# Tuning an antibody Fv against YsnE

The target is the putative N-acetyltransferase YsnE from Rhodobacterales.

Target sequence: MIIAPGDPLSPEGLALIEGSEQALREFYTAEESFAYSPEELTAPGVIFYIARDAQDTPLGCVASVDMGDYVEIKRLFVTPPAQGTGLGRALMAHLENDARAAGHTLMRLETGDLLVAACTLYERMGYRRRGPFADYPDVPTSTFMEKRL

Starting Fv, numbered sequentially along each chain: VH: DVQLQESGPSLVKPSQTLSLTCSVTGDSDRSTQYSWIRKFPGNRLEYMGFVSSRGRTDYNPSLKSRISITRDTSKNQYYLDLNSVTTEDTATYYCANLALDYWGQGTLVTVSA VL: DIVLTQSPATLSVTPGNSVSLSCRASQSVLENLHWYQQKSHESPRLLIKYASQSESGIPSRFSGSGSGTDFTLSINSVETEDFGMYFCQQKRSFPVTFGGGTKLEIK

Predicted starting complex, target first:
Amino acid sequence: MIIAPGDPLSPEGLALIEGSEQALREFYTAEESFAYSPEELTAPGVIFYIARDAQDTPLGCVASVDMGDYVEIKRLFVTPPAQGTGLGRALMAHLENDARAAGHTLMRLETGDLLVAACTLYERMGYRRRGPFADYPDVPTSTFMEKRL
Amino acid sequence: DVQLQESGPSLVKPSQTLSLTCSVTGDSDRSTQYSWIRKFPGNRLEYMGFVSSRGRTDYNPSLKSRISITRDTSKNQYYLDLNSVTTEDTATYYCANLALDYWGQGTLVTVSA
Amino acid sequence: DIVLTQSPATLSVTPGNSVSLSCRASQSVLENLHWYQQKSHESPRLLIKYASQSESGIPSRFSGSGSGTDFTLSINSVETEDFGMYFCQQKRSFPVTFGGGTKLEIK
């Protein structure tokens, strides 16, 4: 299993992003989501990671956004066949290691309050709840977390 | 295919504002966000900044006090304003999409008295 | 700003031979390093994205390698159409920066 930066506009990148959208739509409308579009994931300072198995099959993704004083995590998604295998933790760990190597010390994220598996993963990895950051609205559907590396 | 074309003056006097337009035509399903880049004499490329589909702008710090990038989505046009130009702003100006895989043909702007 | 240093500044080659162009970053850009070709009077053309991934329609003789701070663009069996300028570019950190370029010319 290999985790590396990839093109969010590739066929496999688009498929992973669509899977992430479908998972979010079980709980949230498009208006309630702050997820980045595929094009937004190509912006300067954004890294889109793809996890693949030995057969080059895409299994999951996550993105980091360099915000200067912190790195924001977006678009964590694991395909249904790969869920429950620890891949979400592996994607997060890979992203955190790259951020640390680049000299970053602070990680932040926003996630849906109903995305319980993701919230549990973040807490187990040392993320702690906090108030809104940047220009995010303070709404009950959002959970905000941070971790000092 | 997405096609980008820069337009505007080819000659601007020092202390004036350089204003350019990027017109986008063709299939824009993939690209709604655009950047400006310039190439100086001597082949040095400088990224100037971008405007997102949400209207967010980020500018190269070297230009932040002088640059404005705006859009008119109804016309599918994107605009560069660079204030208080000097002869050192003479360059070929390109627009490109956010991914930097589609570029316009470029337009040479000379700043001269 | 992340400085990208390209070497050599000029590379003279006989068509049919292979070459390697170097790009070194002042700090890690991971794999967020991209290669462009620019011929006279043309716009830059993306060749390699994310260090090693070929853009659609790019001849297989172009390949990229490296991560972190040291990157290489390889051109196997250079053809006459390959002469021109080559730039590396990073998007790991804002602002986007470009290398100073390598001119590939006929020997």

Every structure and outcome here comes from computational prediction, not from an experiment.

## VH CDR1 and the VL loops

Problem: What does lysine in place of VH Thr32 do?

Solution: It is predicted to improve binding and joins the parent sequence. Threonine hydrogen-bonds to target Glu39, which lysine only grazes. VH Gln33 also loses some contact with Glu39, while VL Leu30 gains packing on target Pro5. The contacts hardly explain the gain, though a positive charge may suit this acidic patch.

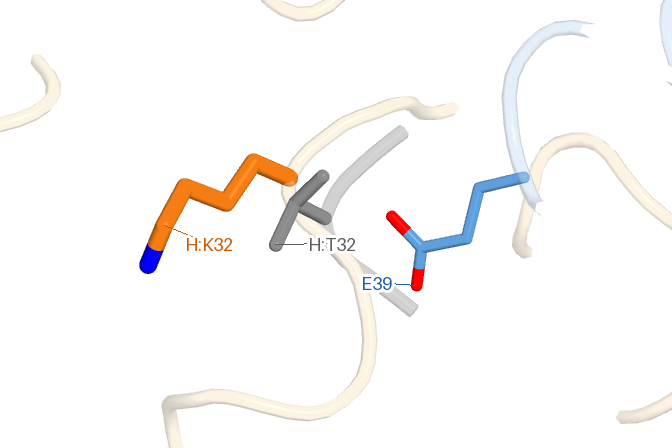
Lysine in place of VH Thr32 near Glu39, with the old side chain gray, the new one orange and target residues blue. Throughout, dashed lines are the polar contacts of just the one model drawn; the text follows the consensus of the predictions, so the two can differ.

Problem: How does arginine in place of VL Ser93 fare?

Solution: It ranks worse and is dropped. Serine brushes target Asp66, whereas arginine hydrogen-bonds to the backbone of target Ala102. Meanwhile VL Arg92 loses its backbone bond to target Asp98, and VL Leu30 leaves target Ile47. Two adjacent arginines may be hard to accommodate.

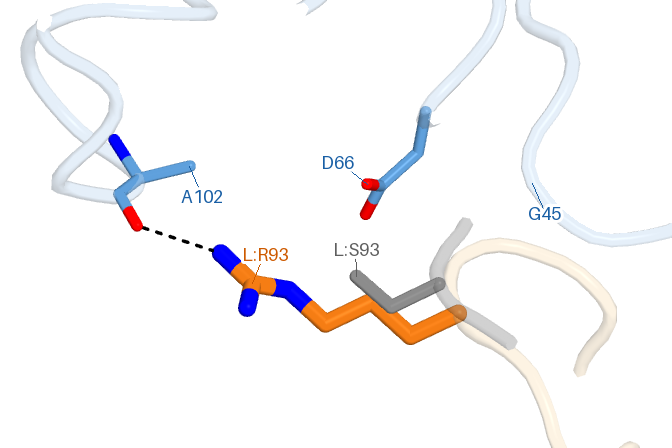
Arginine in place of VL Ser93, with target Gly45, Asp66 and Ala102.

Problem: What about alanine in place of VL Leu30, with tyrosine in place of VL Arg92?

Solution: This mutant scores far below the parent. Leucine packs against target Pro5, Ile47 and Asp98, a surface alanine can scarcely reach. Tyrosine keeps Ile47 and adds Ala102 but lacks arginine's bond to the Asp98 backbone. Either loss could be responsible.

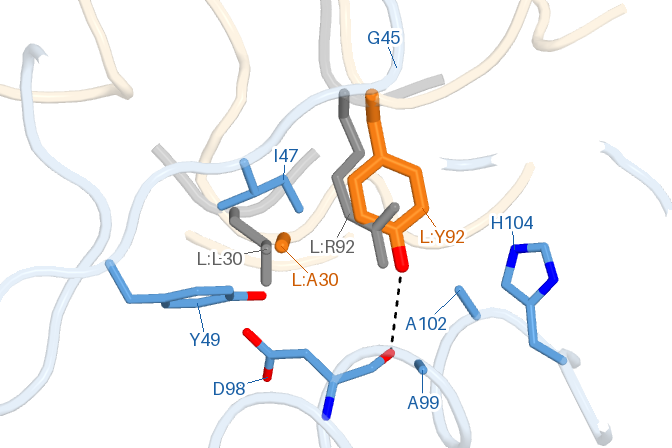
Alanine in place of VL Leu30 and tyrosine in place of VL Arg92, with target Ile47, Asp98 and Ala102.

## The VH loops near target Glu39

Problem: What happens with tyrosine in place of VH Arg30?

Solution: It is predicted to impair binding severely. Arginine only skims target Glu39, and the mutant cannot be placed reliably on the target. So light a contact does not explain so large a drop.

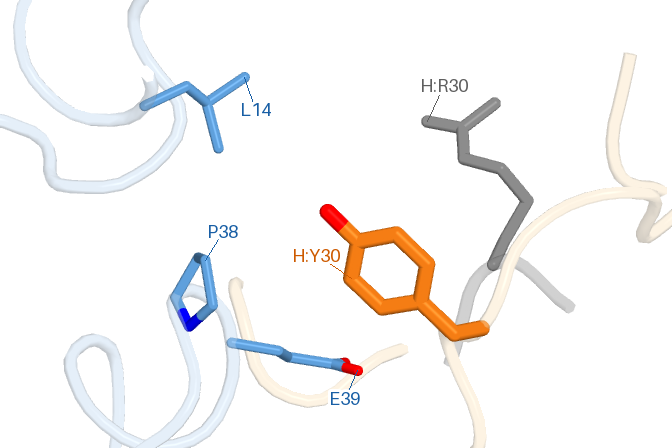
Tyrosine in place of VH Arg30, with target Leu14, Pro38 and Glu39.

Problem: And aspartate in place of VH Arg30?

Solution: It too ranks far worse. Aspartate grazes target Glu39 just as arginine does, but with the opposite charge. Both replacements remove a positive charge near acidic residues, which suggests that longer-range electrostatics matter here.

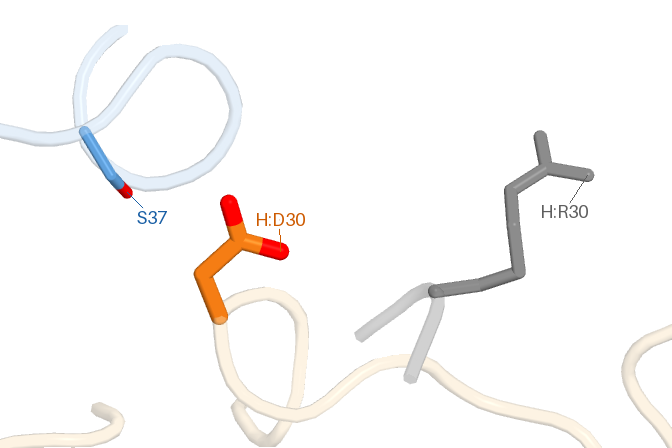
Aspartate in place of VH Arg30 near target Ser37, with the old binder laid onto the new pose.

Problem: What is the effect of serine in place of VH Leu98?

Solution: It is computed to be strongly unfavorable. This CDR3 leucine rests against target Ala43 and Pro44, and the serine mutant has no dependable pose. A small polar side chain probably leaves that nonpolar surface uncovered.

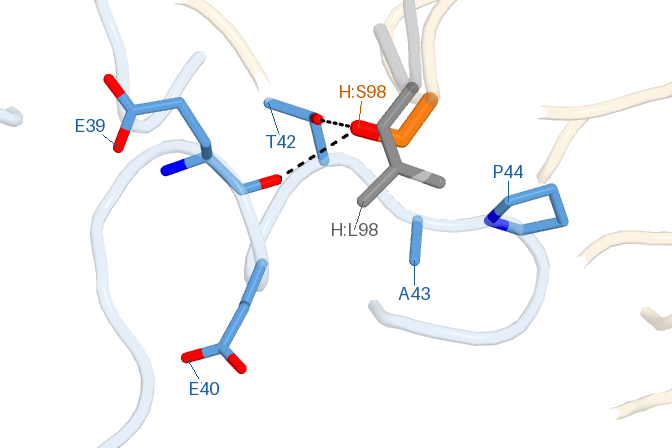
Serine in place of VH Leu98, with target Thr42, Ala43 and Pro44.

Problem: How does serine in place of VH Gln33 do alongside valine in place of VL Glu55?

Solution: The pair scores above the parent, and both mutations carry forward. Glutamine hydrogen-bonds to target Glu39 and packs on Glu40. Serine gives up the packing but bonds to Glu39 through both side chain and backbone. Neither residue at VL 55 holds a steady target contact, although valine removes a negative charge. Either mutation could account for the gain.

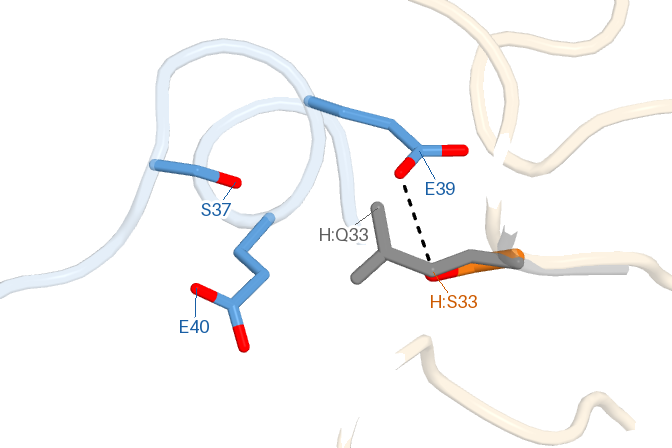
Serine in place of VH Gln33, with target Ser37, Glu39 and Glu40.

Problem: Does lysine in place of VH Arg30 make a difference?

Solution: It ranks about the same, so arginine stays. Arginine brushes target Leu9 and Glu39, while lysine makes no lasting contact. Set beside tyrosine and aspartate, this supports the idea that the position contributes mainly through charge.

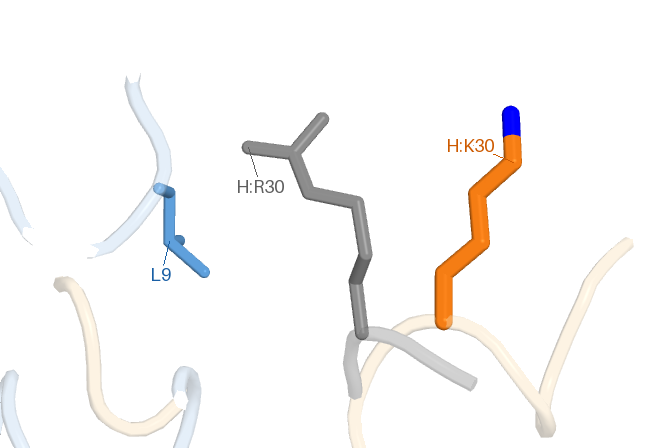
Lysine in place of VH Arg30, with target Leu9.

## The CDR2 and CDR3 loops

Problem: What comes of tyrosine in place of VH Leu98, with lysine in place of VL Phe94?

Solution: The mutant ranks far worse. Tyrosine adds target Glu40 and Pro44 to leucine's contacts with Glu39 and Ala43. Lysine keeps phenylalanine's contact with Pro44 and bonds to the backbone of target Asp66, while VL Tyr50 loses target Gly6. The extra contacts may not repay crowding, or the loss of an aromatic ring against proline.

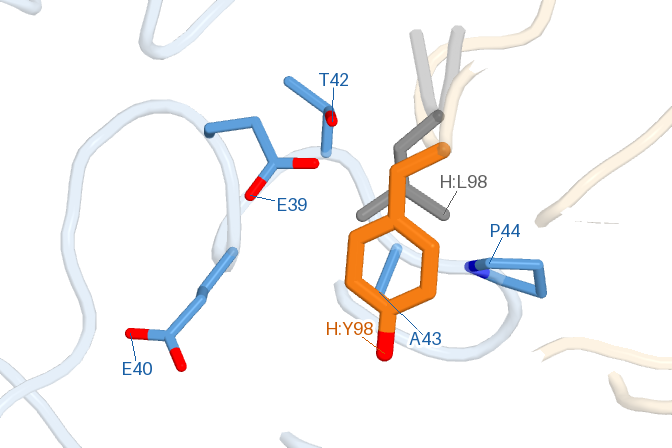
Tyrosine in place of VH Leu98, with target Glu39, Glu40, Ala43 and Pro44.

Problem: What about valine in place of VH Arg54, plus lysine in place of VL Tyr50?

Solution: Together they are predicted to impair binding greatly, and no reliable pose emerges. In the parent, arginine forms a salt bridge with target Glu40 and bonds to the Ala35 backbone, neither of which valine's side chain can do. Tyrosine lies against target Gly6 and Asp7. Both sites change at once, so their shares are unknown.

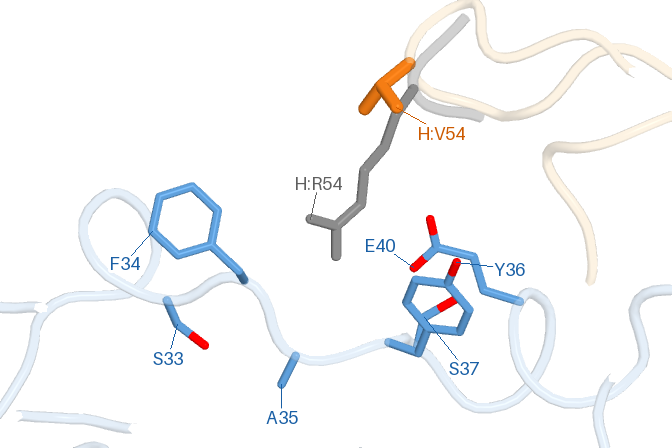
Valine in place of VH Arg54, with target Ala35 and Glu40 and the mutant laid onto the earlier design's pose.

Problem: How does serine in place of VL Lys91 fare?

Solution: It is computed to be favorable and enters the parent sequence. Lysine bonds to the backbone of target Thr42 and packs on Pro44. Serine keeps only the backbone-to-backbone bond with target Gly45, but VH Leu98 now packs on Thr42. The shorter side chain may let the leucine settle in, and it avoids burying a charge.

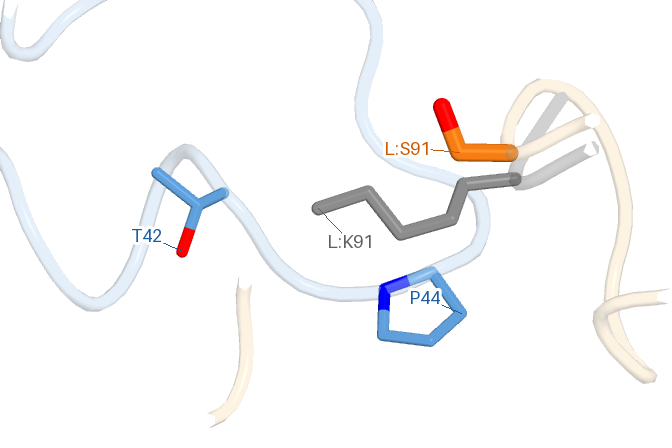
Serine in place of VL Lys91, with target Thr42 and Pro44.

## Around target Ile47 and Asp66

Problem: What follows from glycine in place of VH Ser31 and isoleucine in place of VL Leu30?

Solution: This mutant scores below the parent. Glycine, like serine, only grazes target Glu39. Isoleucine keeps target Pro5 and Asp98 but misses Ile47. VH Lys32 loses packing on Glu39, while VH Arg30 and Arg56 gain contacts with target Leu9 and Tyr36, respectively. Isoleucine's different branching or a more flexible VH loop could explain the drop.

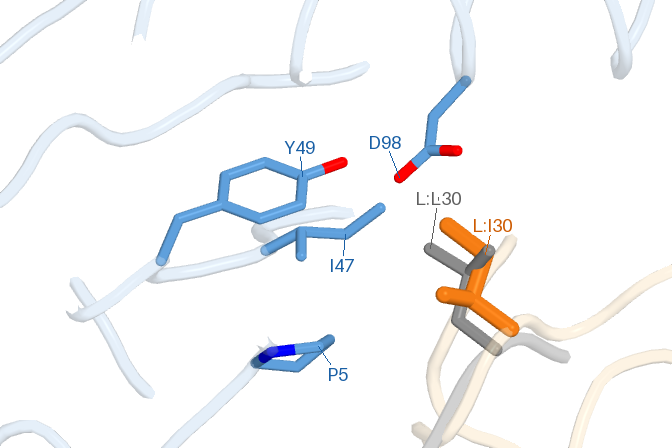
Isoleucine in place of VL Leu30, with target Pro5, Ile47, Tyr49 and Asp98.

Problem: What does lysine in place of VL Arg92 do together with arginine in place of VL Ser93?

Solution: The combination is predicted to improve binding and becomes the parent. Lysine keeps the packing on target Ile47 without arginine's bond to the Asp98 backbone. Arg93 brushes target Gly45, as serine does, and also Asp66. VL Asn32 regains a bond to the backbone of target Val46. Since Arg93 alone ranks worse in an earlier parent, its effect may depend on its neighbor.

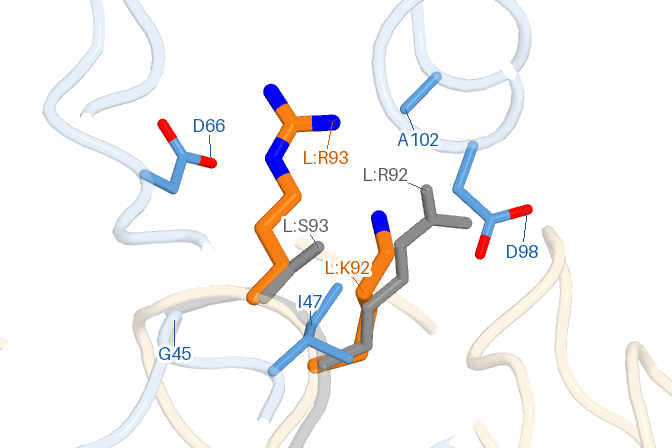
Lysine in place of VL Arg92 and arginine in place of VL Ser93, with target Gly45, Ile47, Asp66 and Asp98.

Problem: How does arginine in place of VH Asp58 turn out?

Solution: It ranks worse. Aspartate has no steady target contact, whereas arginine bonds to the backbone of target Asp66. VH Arg54 also gains packing on target Glu40, and VH Arg56 a salt bridge with target Asp135. These gains leave the decline unexplained.

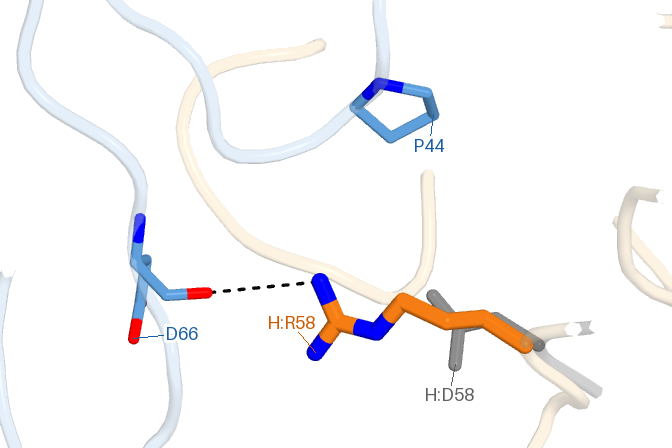
Arginine in place of VH Asp58, with target Pro44 and Asp66.

Problem: What about isoleucine in place of VH Asp29, with arginine in place of VL Lys92?

Solution: The pair is computed to be unfavorable. Neither residue at VH 29 touches the target consistently, and arginine packs on target Ile47 as lysine does. VH Arg54 gains packing on target Glu40, and VL Arg93 again bonds to the target's Ala102 backbone. This echoes the earlier mutant with adjacent arginines, though isoleucine may also contribute.

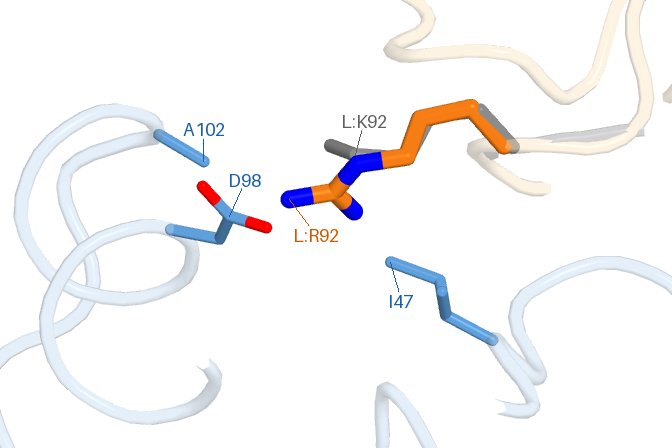
Arginine in place of VL Lys92, with target Ile47, Asp98 and Ala102.

Problem: What happens when arginine in place of VH Asp58 comes with methionine in place of VL Asn32?

Solution: The mutant scores level with the parent and is not adopted. Arg58 now just grazes target Pro44, and VH Arg56 again pairs with target Asp135. Methionine trades asparagine's bond to the target's Val46 backbone for packing on Pro5 and Ile47, while VL Glu31 loses Pro5. Because Arg58 alone ranks worse, methionine appears to offset its cost.

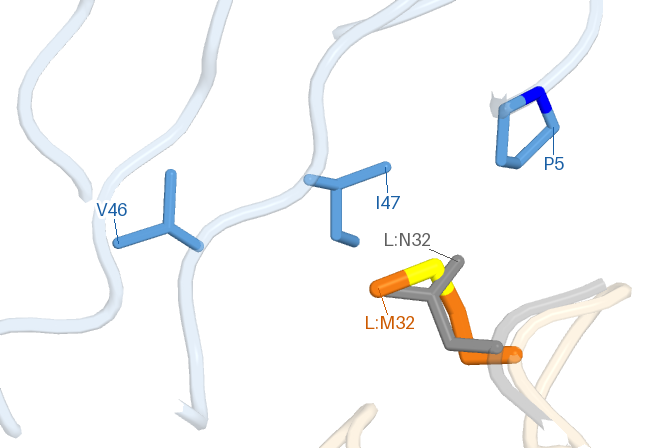
Methionine in place of VL Asn32, with target Pro5, Val46 and Ile47.

## The whole interface

The best design carries VH Lys32 and Ser33, and VL Val55, Ser91, Lys92 and Arg93. It ranks far better than the start and has a confidently predicted interface.

Final sequence: VH: DVQLQESGPSLVKPSQTLSLTCSVTGDSDRSKSYSWIRKFPGNRLEYMGFVSSRGRTDYNPSLKSRISITRDTSKNQYYLDLNSVTTEDTATYYCANLALDYWGQGTLVTVSA VL: DIVLTQSPATLSVTPGNSVSLSCRASQSVLENLHWYQQKSHESPRLLIKYASQSVSGIPSRFSGSGSGTDFTLSINSVETEDFGMYFCQQSKRFPVTFGGGTKLEIK

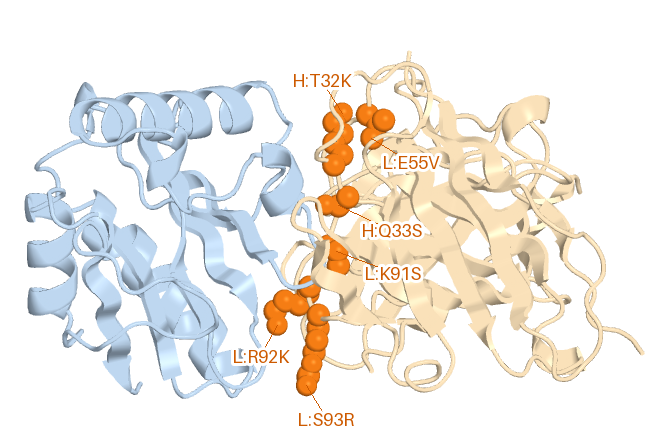
The final complex, with the target pale blue, the binder pale orange and side chains that differ from the start as orange spheres.

The predictions favor nonpolar cover for target Thr42, Ala43 and Pro44, supplied by VH Phe50, Leu98 and Ala99 and VL Phe94 and Val96. A small residue at VL 91 suits this region and keeps the backbone bond to target Gly45.

At the acidic helix, they favor hydrogen bonds and positive charge. VH Ser33 bonds to target Glu39, VH Ser53 and Arg54 engage Glu40, and nearby VH 30 (arginine or lysine) and VH 32 (lysine) carry positive side chains.

On the VL side, the favored design has Leu30 across target Pro5, Ile47 and Asp98, Lys92 on Ile47, and Asn32 bonded to the Val46 backbone. VL Tyr50 covers target Gly6 and Asp7, and VL Lys49 forms a salt bridge with Asp7.

The predictions argue against removing the positive charge at VH 30, serine at VH 98, and arginine alone at VH 58. More tentatively, they disfavor adjacent arginines at VL 92 and 93, and replacing VH Arg54 or VL Leu30, Tyr50 or Phe94, each changed only in combination. Extra contacts alone do not reliably improve predicted binding.